Antibody substitutions against a histidine kinase-like ATPase domain

The surface this binder covers is formed by helices and a neighboring glycine-rich loop, with hydrophobic side chains lying among charged ones. It belongs to a histidine kinase-like ATPase domain protein from Pseudomonadota, and the binder is an antibody Fv. Nothing here is measured in a lab: structures are predicted, and outcomes come from a computed interface score.

Target sequence: MIRRNFNPHSCDLDENGPESIHRAVALVQLFCTTNMLPPQQRAKLAILAEEAVTNLYDHGEVRPGFSGTLTLRGSSDAVTICLCDSGQPFDPRMESDSDSEAEMPNAERGGGAGLALIRAWADIIDYRSEDGVNRLEMKLRD

Starting design: VH: QITLKESGPTLVKPTQTLTLTCTFSGFSLSTSGIYVSWIRQPPGKALEWLALITSSNMKVNNPSLKSRLTVTKDTSKNQVVLTMTNMDPVDTATYYCARSSGGILFDYWGQGTLVTVSS VL: DIQMTQSPSSLSTSVGDRVTITCRASQGISDELAWYQQKPGKAPKLLIYEASNLYSGVASRFSGSGSGTDFTFTISSLQPEDVATYFCQQTEFTPLTFGQGTKLEIK

A model of the two together, with the target as the first chain:
């Protein structure tokens, strides 16, 4: 059985969080349709991508001049999400130590609760923060 | 105080369409990262997840029911609506709406509404 | 779909006793399991996520363990207010699926 490589899809993220999240969700839908992902992968990828971009705005201290990119790529064997941004560094593997006291129950979204889905449905491949640019790479878990 | 409340008919005839409304107070549905699910429990059986709608209006339905389910959101009314077509007696259940912060963990639930499907 | 099987279906024990409830998944779900408490006529309440993480505001007598397919929920010392139905939920796969519940009563 031959692995099928997917064409990469990317969109820009800017200081307008809600509009950037909308573009990210639309990108996922296009990626899934174009590459004919199975229904289970589509559902998980769509929710994971929205959550990952939402957490970027929750923790990244977005300011005027903020820029970022969401890229979806991979193959039938592995789908990856890459986020690049100019915000504050925030390694999702470290978040649980600093946010455990901030949550629940409250009227607003809690930061720690926002990472539960990422930990459930993604493997963090790499996180780097260099020269004002953060890069997060995640693999969708099957 | 965060509350969710299901409303709609308690008796539906087979083949009819069920419409249930979940009304929220204590938070806004426009808040990023807040997702709403519909979950049902047939008498004496396990809970069954039906559908999810995200703050950005992305929708995911349980594949076993996806052609029958429509979920919509009206942020101005702070409401989420479930529509389920072609009801059958097997669909008799208590229907819950639930909020998740973190996508997959349901931290607030409505008290549920029993919907009976019979002629 | 991932089937979640709980044991026992009901349990009756005394205040101060240690309570153990198990949940088994039909295939591996790593640590992606949550536990809920539901009292009669009330909405469910999240207790534990990721198998062993205590949700905010939940009493420390509640705990969870396990990975893969076999999971355990424990109340270290049963209190009168713990009378409820407890159910597990897997969070690894869609659709999200739940156990049928364990009804806990006091003798």
């Amino acid at each position: 059985m031959i692995r099928r490589n997917f064409n990469p899809h990317s969109c820009d993220l800017d200081e307008n969080g809600p509009e950037s999240i909308h573009r990210a969700v639309a990108l996922v839908q296009l990626f899934c349709t174009t590459n004919m992902l199975p229904p289970q992968q589509r559902a998980k990828l769509a929710i994971l991508a929205e959550e990952a971009v939402t957490n970027l705005y929750d923790h990244g201290e977005v300011r005027p001049g903020f820029s970022g990119t969401l890229t979806l790529r991979g193959s039938s064997d592995a789908v990856t999400i890459c986020l690049c941004d100019s915000g504050q560094p925030f390694d999702p593997r470290m978040e649980s130590d600093s946010d455990s006291e901030a949550e629940m129950p409250n009227a607003e979204r809690g930061g720690g609760a926002g990472l539960a889905l990422i930990r459930a449905w993604a493997d963090i491949i790499d996180y780097r923060s260099e020269d004002g640019v953060n890069r997060l790479e995640m693999k969708l878990r099957d | 105080q965060i509350t969710l409340k299901e409303s709609g008919p308690t008796l539906v005839k087979p083949t009819q369409t069920l419409t249930l409304t979940c009304t929220f107070s204590g938070f806004s549905l426009s808040t990023s990262g807040i997702y709403v699910s519909w979950i049902r429990q047939p008498p004496g059986k396990a809970l069954e997840w039906l559908a999810l709608i995200t703050s950005s209006n992305m929708k995911v339905n349980n594949p076993s029911l996806k052609s029958r389910l429509t979920v919509t959101k009206d942020t101005s009314k702070n409401q989420v609506v479930l529509t389920m077509t072609n009801m059958d007696p097997v669909d008799t259940a208590t229907y819950y709406c639930a909020r998740s912060s973190g996508g997959i963990l349901f931290d607030y639930w409505g008290q549920g509404t029993l919907v009976t499907v019979s002629s | 779909d991932i089937q979640m099987t709980q044991s026992p279906s009901s349990l009756s024990t005394s205040v101060g006793d240690r309570v153990t409830i198990t949940c088994r998944a039909s295939q591996g779900i790593s640590d992606e399991l949550a536990w809920y408490q539901q009292k009669p006529g009330k909405a469910p309440k999240l207790l534990i996520y990721e198998a062993s993480n205590l949700y905010s505001g939940v009493a420390s007598r509640f705990s969870g363990s396990g990975s893969g397919t076999d999971f355990t929920f424990t109340i270290s010392s049963l209190q009168p207010e713990d009378v409820a139905t407890y159910f597990c939920q897997q969070t690894e796969f869609t659709p999200l699926t739940f156990g049928q519940g364990t009804k806990l009563e006091i003798k």

The prefixes H: and L: mark the antibody's heavy and light chains, each numbered sequentially, while residues without a prefix belong to the target. Each candidate is made from, and compared with, the working design, meaning the best so far.

1. What does H:I34E do in CDR-H1? Result: Predicted affinity decreases sharply, and the starting design stays. H:Ile34 rests against Arg109 in the target's loop. Glutamate might seem a natural partner for arginine, but this candidate cannot be placed reliably on the target. The isoleucine may supply packing or loop support that a charge cannot replace.

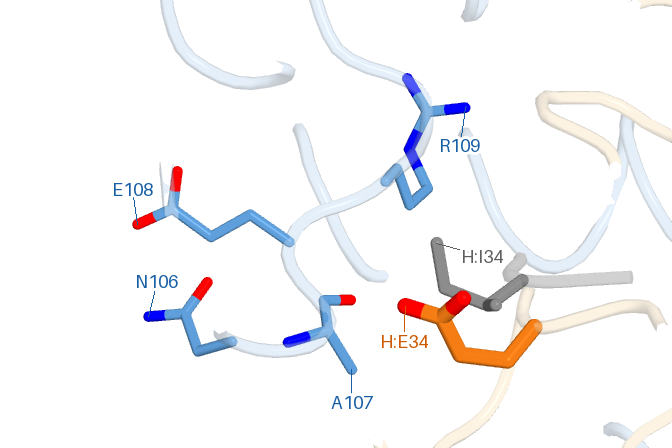
H:I34E is shown near target residues Ala107, Glu108 and Arg109, with the old side chain gray, the new one orange and the target's residues blue. In every panel, a dashed line is a polar contact in that particular model; only those that persist from model to model count as bonds in the text.

2. How does H:I34L/H:S56T, spanning CDR-H1 and CDR-H2, fare? Result: It is a far poorer predicted binder and is dropped. In the working design, H:Ile34 meets Arg109 and H:Ser56 hydrogen-bonds to Glu50, but the new complex is too uncertain to read contacts from. Moving a branch or adding a methyl group may disturb a close fit, though neither substitution can be blamed alone.

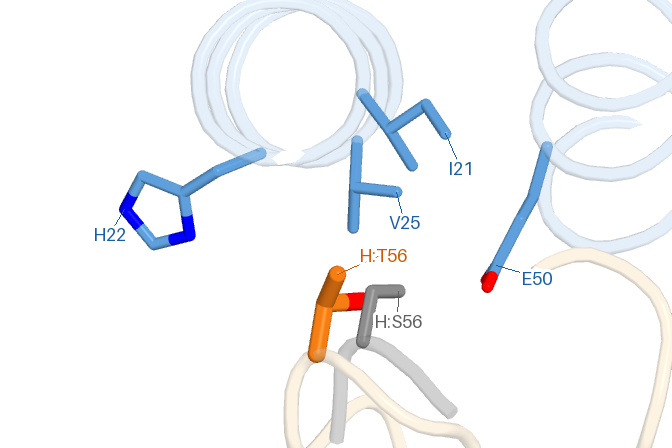
H:S56T is laid onto the earlier design's pose, beside target residues Ile21, His22, Val25 and Glu50.

3. What follows from L:F93D in CDR-L3? Result: Predicted affinity increases, and this becomes the working design. L:Phe93 lies against Asp142, whereas L:Asp93 forms a salt bridge with Lys44. A short polar side chain that can engage the lysine appears to suit this spot better than an aromatic ring.

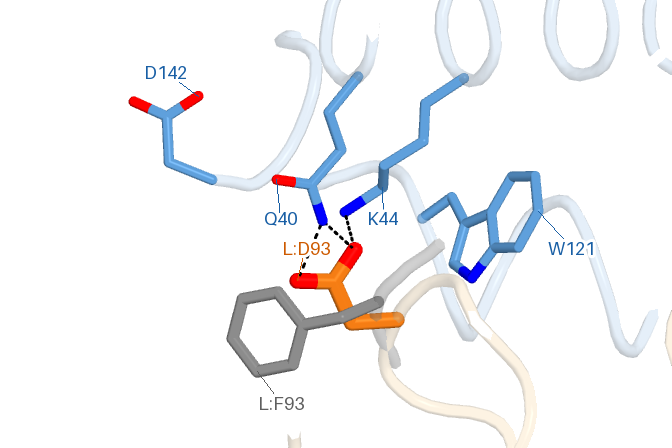
L:F93D is shown with target residues Gln40, Lys44, Trp121 and Asp142.

4. What is the effect of H:M58I/H:G102S, in CDR-H2 and CDR-H3? Result: The candidate is superior by the score, so both substitutions carry forward. H:Met58 packs against Ala46 and Ile47, and H:Ile58 also reaches Val25, a hydrophobic patch suited to a branched aliphatic side chain. H:Ser102, like the glycine before it, only grazes the target. Elsewhere, H:Ser101 gains a backbone hydrogen bond with Arg109 and L:Thr94 a hydrogen bond with Gln40, while H:Thr54 loses its packing against Glu50. The gain could come from either substitution or both.

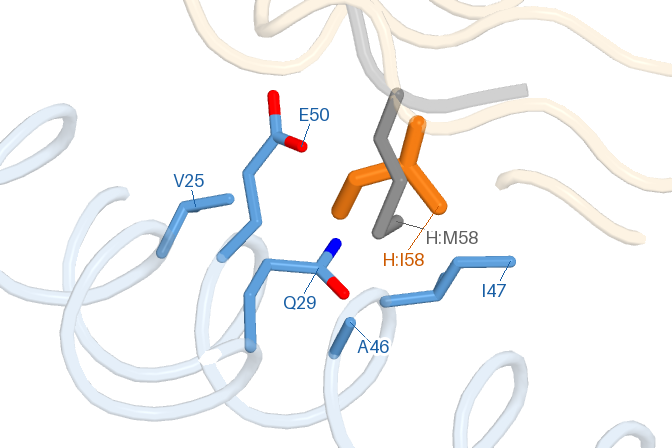
H:M58I is shown among target residues Val25, Ala46 and Ile47.

5. How does L:T94L in CDR-L3 compare? Result: It is a better predicted binder and takes over as the working design. L:Thr94 hydrogen-bonds to Gln40 and leans on Trp121. Leucine gives up the side-chain hydrogen bond, keeps the backbone one, and packs against Gln40, Lys44 and Trp121; H:Leu52 also gains contact with Ile47. Glutamine and lysine have nonpolar stems, and covering these beside the tryptophan plausibly outweighs the lost bond.

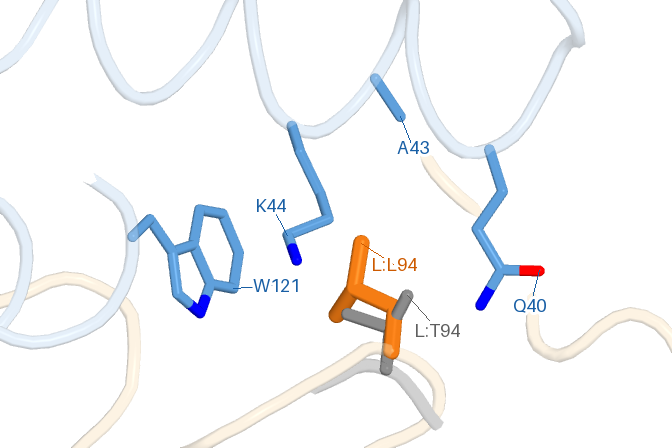
L:T94L is shown with target residues Gln40, Ala43, Lys44 and Trp121.

6. What happens with H:I58F/H:S101D, in CDR-H2 and CDR-H3? Result: The predicted effect is positive, and both are kept. H:Phe58 retains the isoleucine's contacts with Val25, Ala46 and Ile47 and adds Gln29 and Ala43. H:Asp101 loses the serine's contacts with Arg109 and only brushes Glu51 and Gly110. Backbone hydrogen bonds appear between H:Ser55 and Glu50 and between H:Ser56 and His22, the latter with added packing. The ring's wider coverage is a plausible explanation, but its contribution is not isolated.

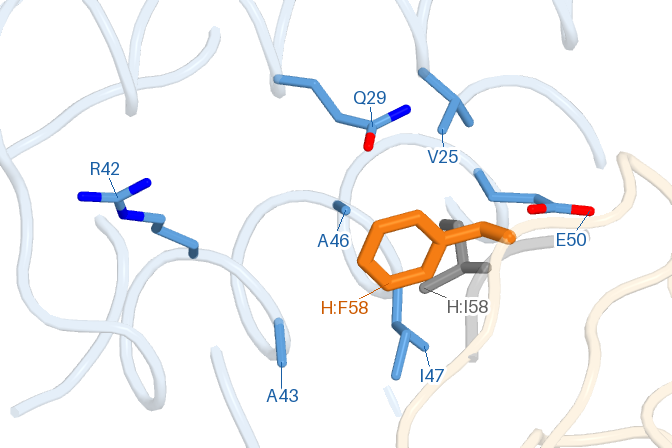
H:I58F is shown with target residues Val25, Gln29, Ala43, Ala46 and Ile47.

7. Where does H:T54R/L:E50D, in CDR-H2 and CDR-L2, lead? Result: The pair is expected to reduce affinity greatly and is discarded. H:Thr54 hydrogen-bonds to the target's Glu50, and L:Glu50 forms a salt bridge with Arg119. The candidate yields no trustworthy arrangement for comparison. Arginine may be too bulky for the first site, or aspartate too short for the second.

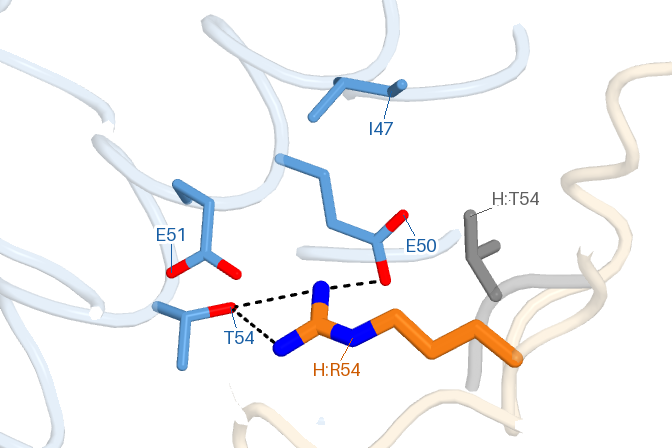
H:T54R is shown near target residues Ile47, Glu50, Glu51 and Thr54.

8. What comes of H:I104L/L:T91S, in CDR-H3 and CDR-L3? Result: This candidate is inferior by the score and is not kept. H:Leu104 packs against Leu117 and Trp121 as isoleucine does, and L:Ser91 preserves the backbone hydrogen bond with Trp121. Elsewhere, H:Tyr35 gains packing with Ile47 and H:Ser56 loses it with His22. These contacts do not clearly explain the decline, although both substitutions remove a beta branch that may help shape the loops.

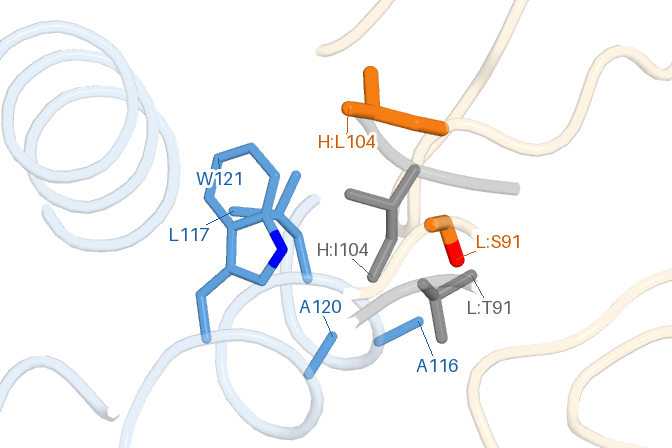
H:I104L/L:T91S is shown with target residues Ala116, Leu117, Ala120 and Trp121.

9. How does the design respond to H:F58S/L:T91Y? Result: Predicted affinity decreases steeply, so neither carries forward. H:Ser58 scarcely reaches the patch that phenylalanine covers, and the backbone hydrogen bonds of H:Ser55 with Glu50 and H:Ser56 with His22 disappear. L:Tyr91 keeps the bond to Trp121 and adds packing with Ala120, while L:Glu32 gains a salt bridge with Arg141. Uncovering the hydrophobic patch probably costs more than these additions return, though the bulky tyrosine may share the blame.

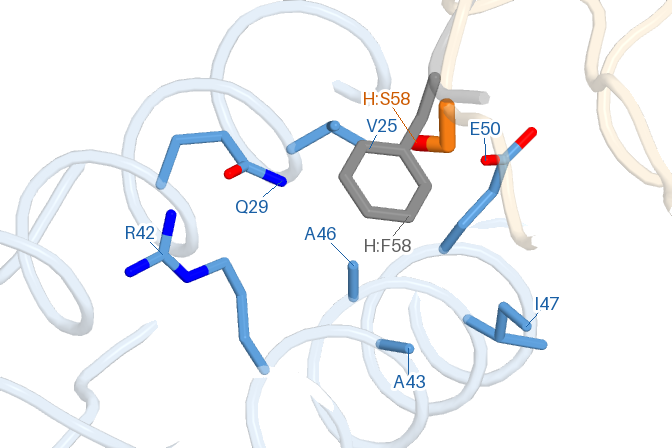
H:F58S is shown with target residues Val25, Gln29, Ala43, Ala46 and Ile47.

10. What does H:V60L do in CDR-H2? Result: The predicted effect is negative, and valine stays. Both side chains contact Ala43, but with leucine, H:Phe58 loses its packing against Gln29 and Ala43, and H:Ser55 its backbone hydrogen bond with Glu50. Some packing appears elsewhere, yet the larger residue seems to nudge its own loop out of place.

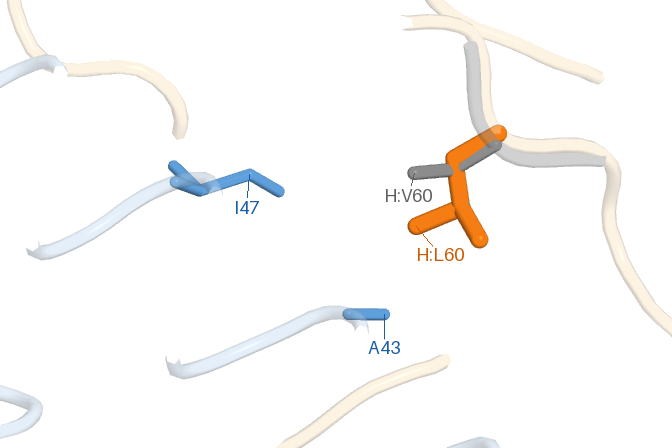
H:V60L is shown beside target residues Ala43 and Ile47.

11. What is the effect of L:S56Q in CDR-L2? Result: Predicted affinity is essentially unchanged, and the working design stands. L:Ser56 just skims Gly111, and glutamine makes similarly faint contact with Met104 and Gly112. This position seems too peripheral for the exchange to matter.

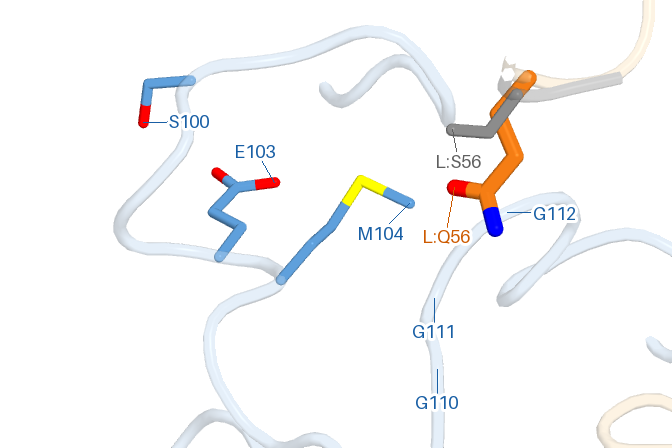
L:S56Q is shown near target residues Met104, Gly111 and Gly112.

12. How does L:D93T in CDR-L3 fare? Result: The two designs are about level by the score, so aspartate remains. L:Asp93 has a hydrogen bond with Gln40 and a salt bridge with Lys44, while threonine hydrogen-bonds to both. Elsewhere, L:Tyr49 gains a hydrogen bond with Asp97 and H:Ser56 loses one with His22. A small polar residue appears sufficient here, even without a charge.

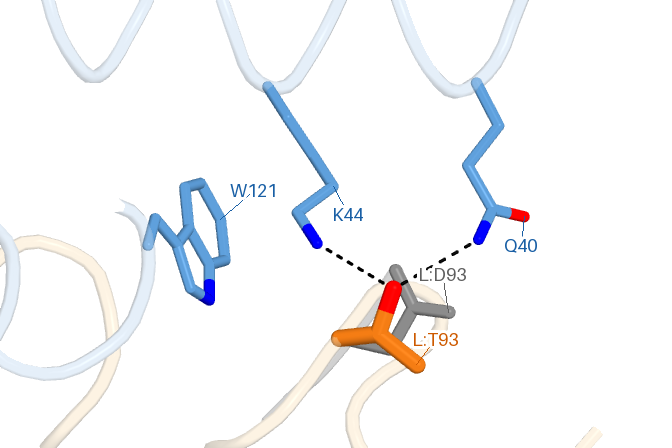
L:D93T is shown with target residues Gln40, Lys44 and Trp121.

13. What happens with H:S56R/H:D101R, in CDR-H2 and CDR-H3? Result: The candidate is a poorer predicted binder and is set aside. H:Arg56 packs against Ile21 and Glu50 and keeps the backbone bond with Glu50, but loses the serine's side-chain hydrogen bond there and its contacts with His22. H:Arg101, like aspartate, hardly meets Glu51. Neither arginine forms a salt bridge, which suggests that nearby acidic residues are not enough to reward a positive charge.

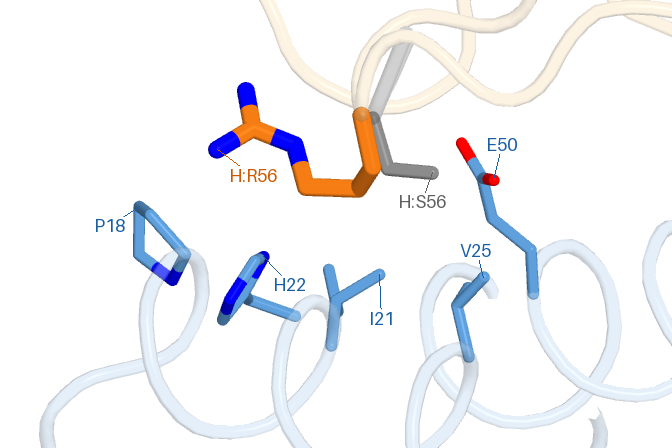
H:S56R is shown with target residues Ile21, His22 and Glu50.

14. What follows from H:L105S/L:D93H, in CDR-H3 and CDR-L3? Result: Together they are expected to reduce affinity, and neither is adopted. H:Leu105 lightly touches Ala113 and Ala116, whereas serine has no consistent target contact. L:His93 loses the aspartate's bonds with Gln40 and Lys44. The antibody also shifts on the target, and H:Ser55 loses its backbone bond with Glu50. The missing polar contacts, weaker support for CDR-H3, or both could be responsible.

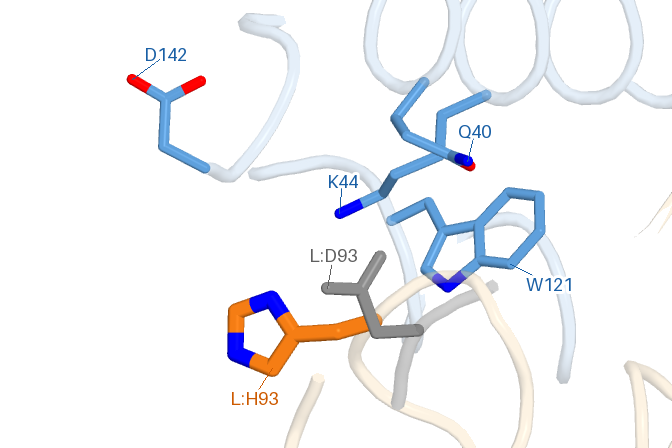
L:D93H is shown with target residues Gln40, Lys44, Trp121 and Asp142.

The best design overall is candidate 6, which differs from the start by H:M58F/H:S101D/H:G102S/L:F93D/L:T94L. It is a far better predicted binder than the starting design, and its interface is modelled with confidence.

Final design: VH: QITLKESGPTLVKPTQTLTLTCTFSGFSLSTSGIYVSWIRQPPGKALEWLALITSSNFKVNNPSLKSRLTVTKDTSKNQVVLTMTNMDPVDTATYYCARSDSGILFDYWGQGTLVTVSS VL: DIQMTQSPSSLSTSVGDRVTITCRASQGISDELAWYQQKPGKAPKLLIYEASNLYSGVASRFSGSGSGTDFTFTISSLQPEDVATYFCQQTEDLPLTFGQGTKLEIK

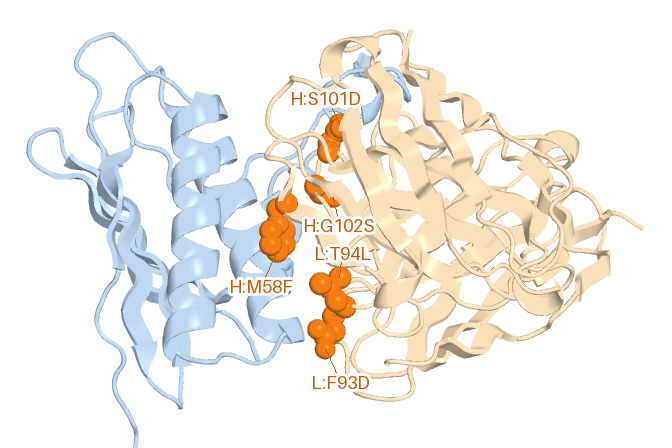
The whole final complex is shown with the target pale blue, the binder pale orange and the side chains that differ from the start as orange spheres.

Against this target, the predictions favor hydrophobic cover of two patches, bordered by compact polar residues. On the patch around Val25, Ala43, Ala46 and Ile47, they favor a large hydrophobic side chain such as H:Phe58 beside the smaller H:Val60, although every substitution at H:58 comes paired with another. Next to it, H:Thr54, H:Ser55 and H:Ser56 hydrogen-bond to Glu50, and H:Tyr35 to Glu51.

Around Trp121, the favored design packs with the aliphatic H:Ile104 and L:Leu94 and makes backbone hydrogen bonds through L:Thr91 and L:Glu92. Position L:93 does best with a small polar residue, aspartate or threonine, that engages Gln40 and Lys44, while L:Glu50 pairs with Arg119.

The predictions argue against glutamate at H:34, leucine at H:60 and an aromatic ring at L:93. Less directly, paired substitutions warn against shrinking H:58 or placing arginine among the small residues facing Glu50. Even conservative exchanges can lower predicted affinity here, so a side chain's shape deserves as much attention as its chemical class.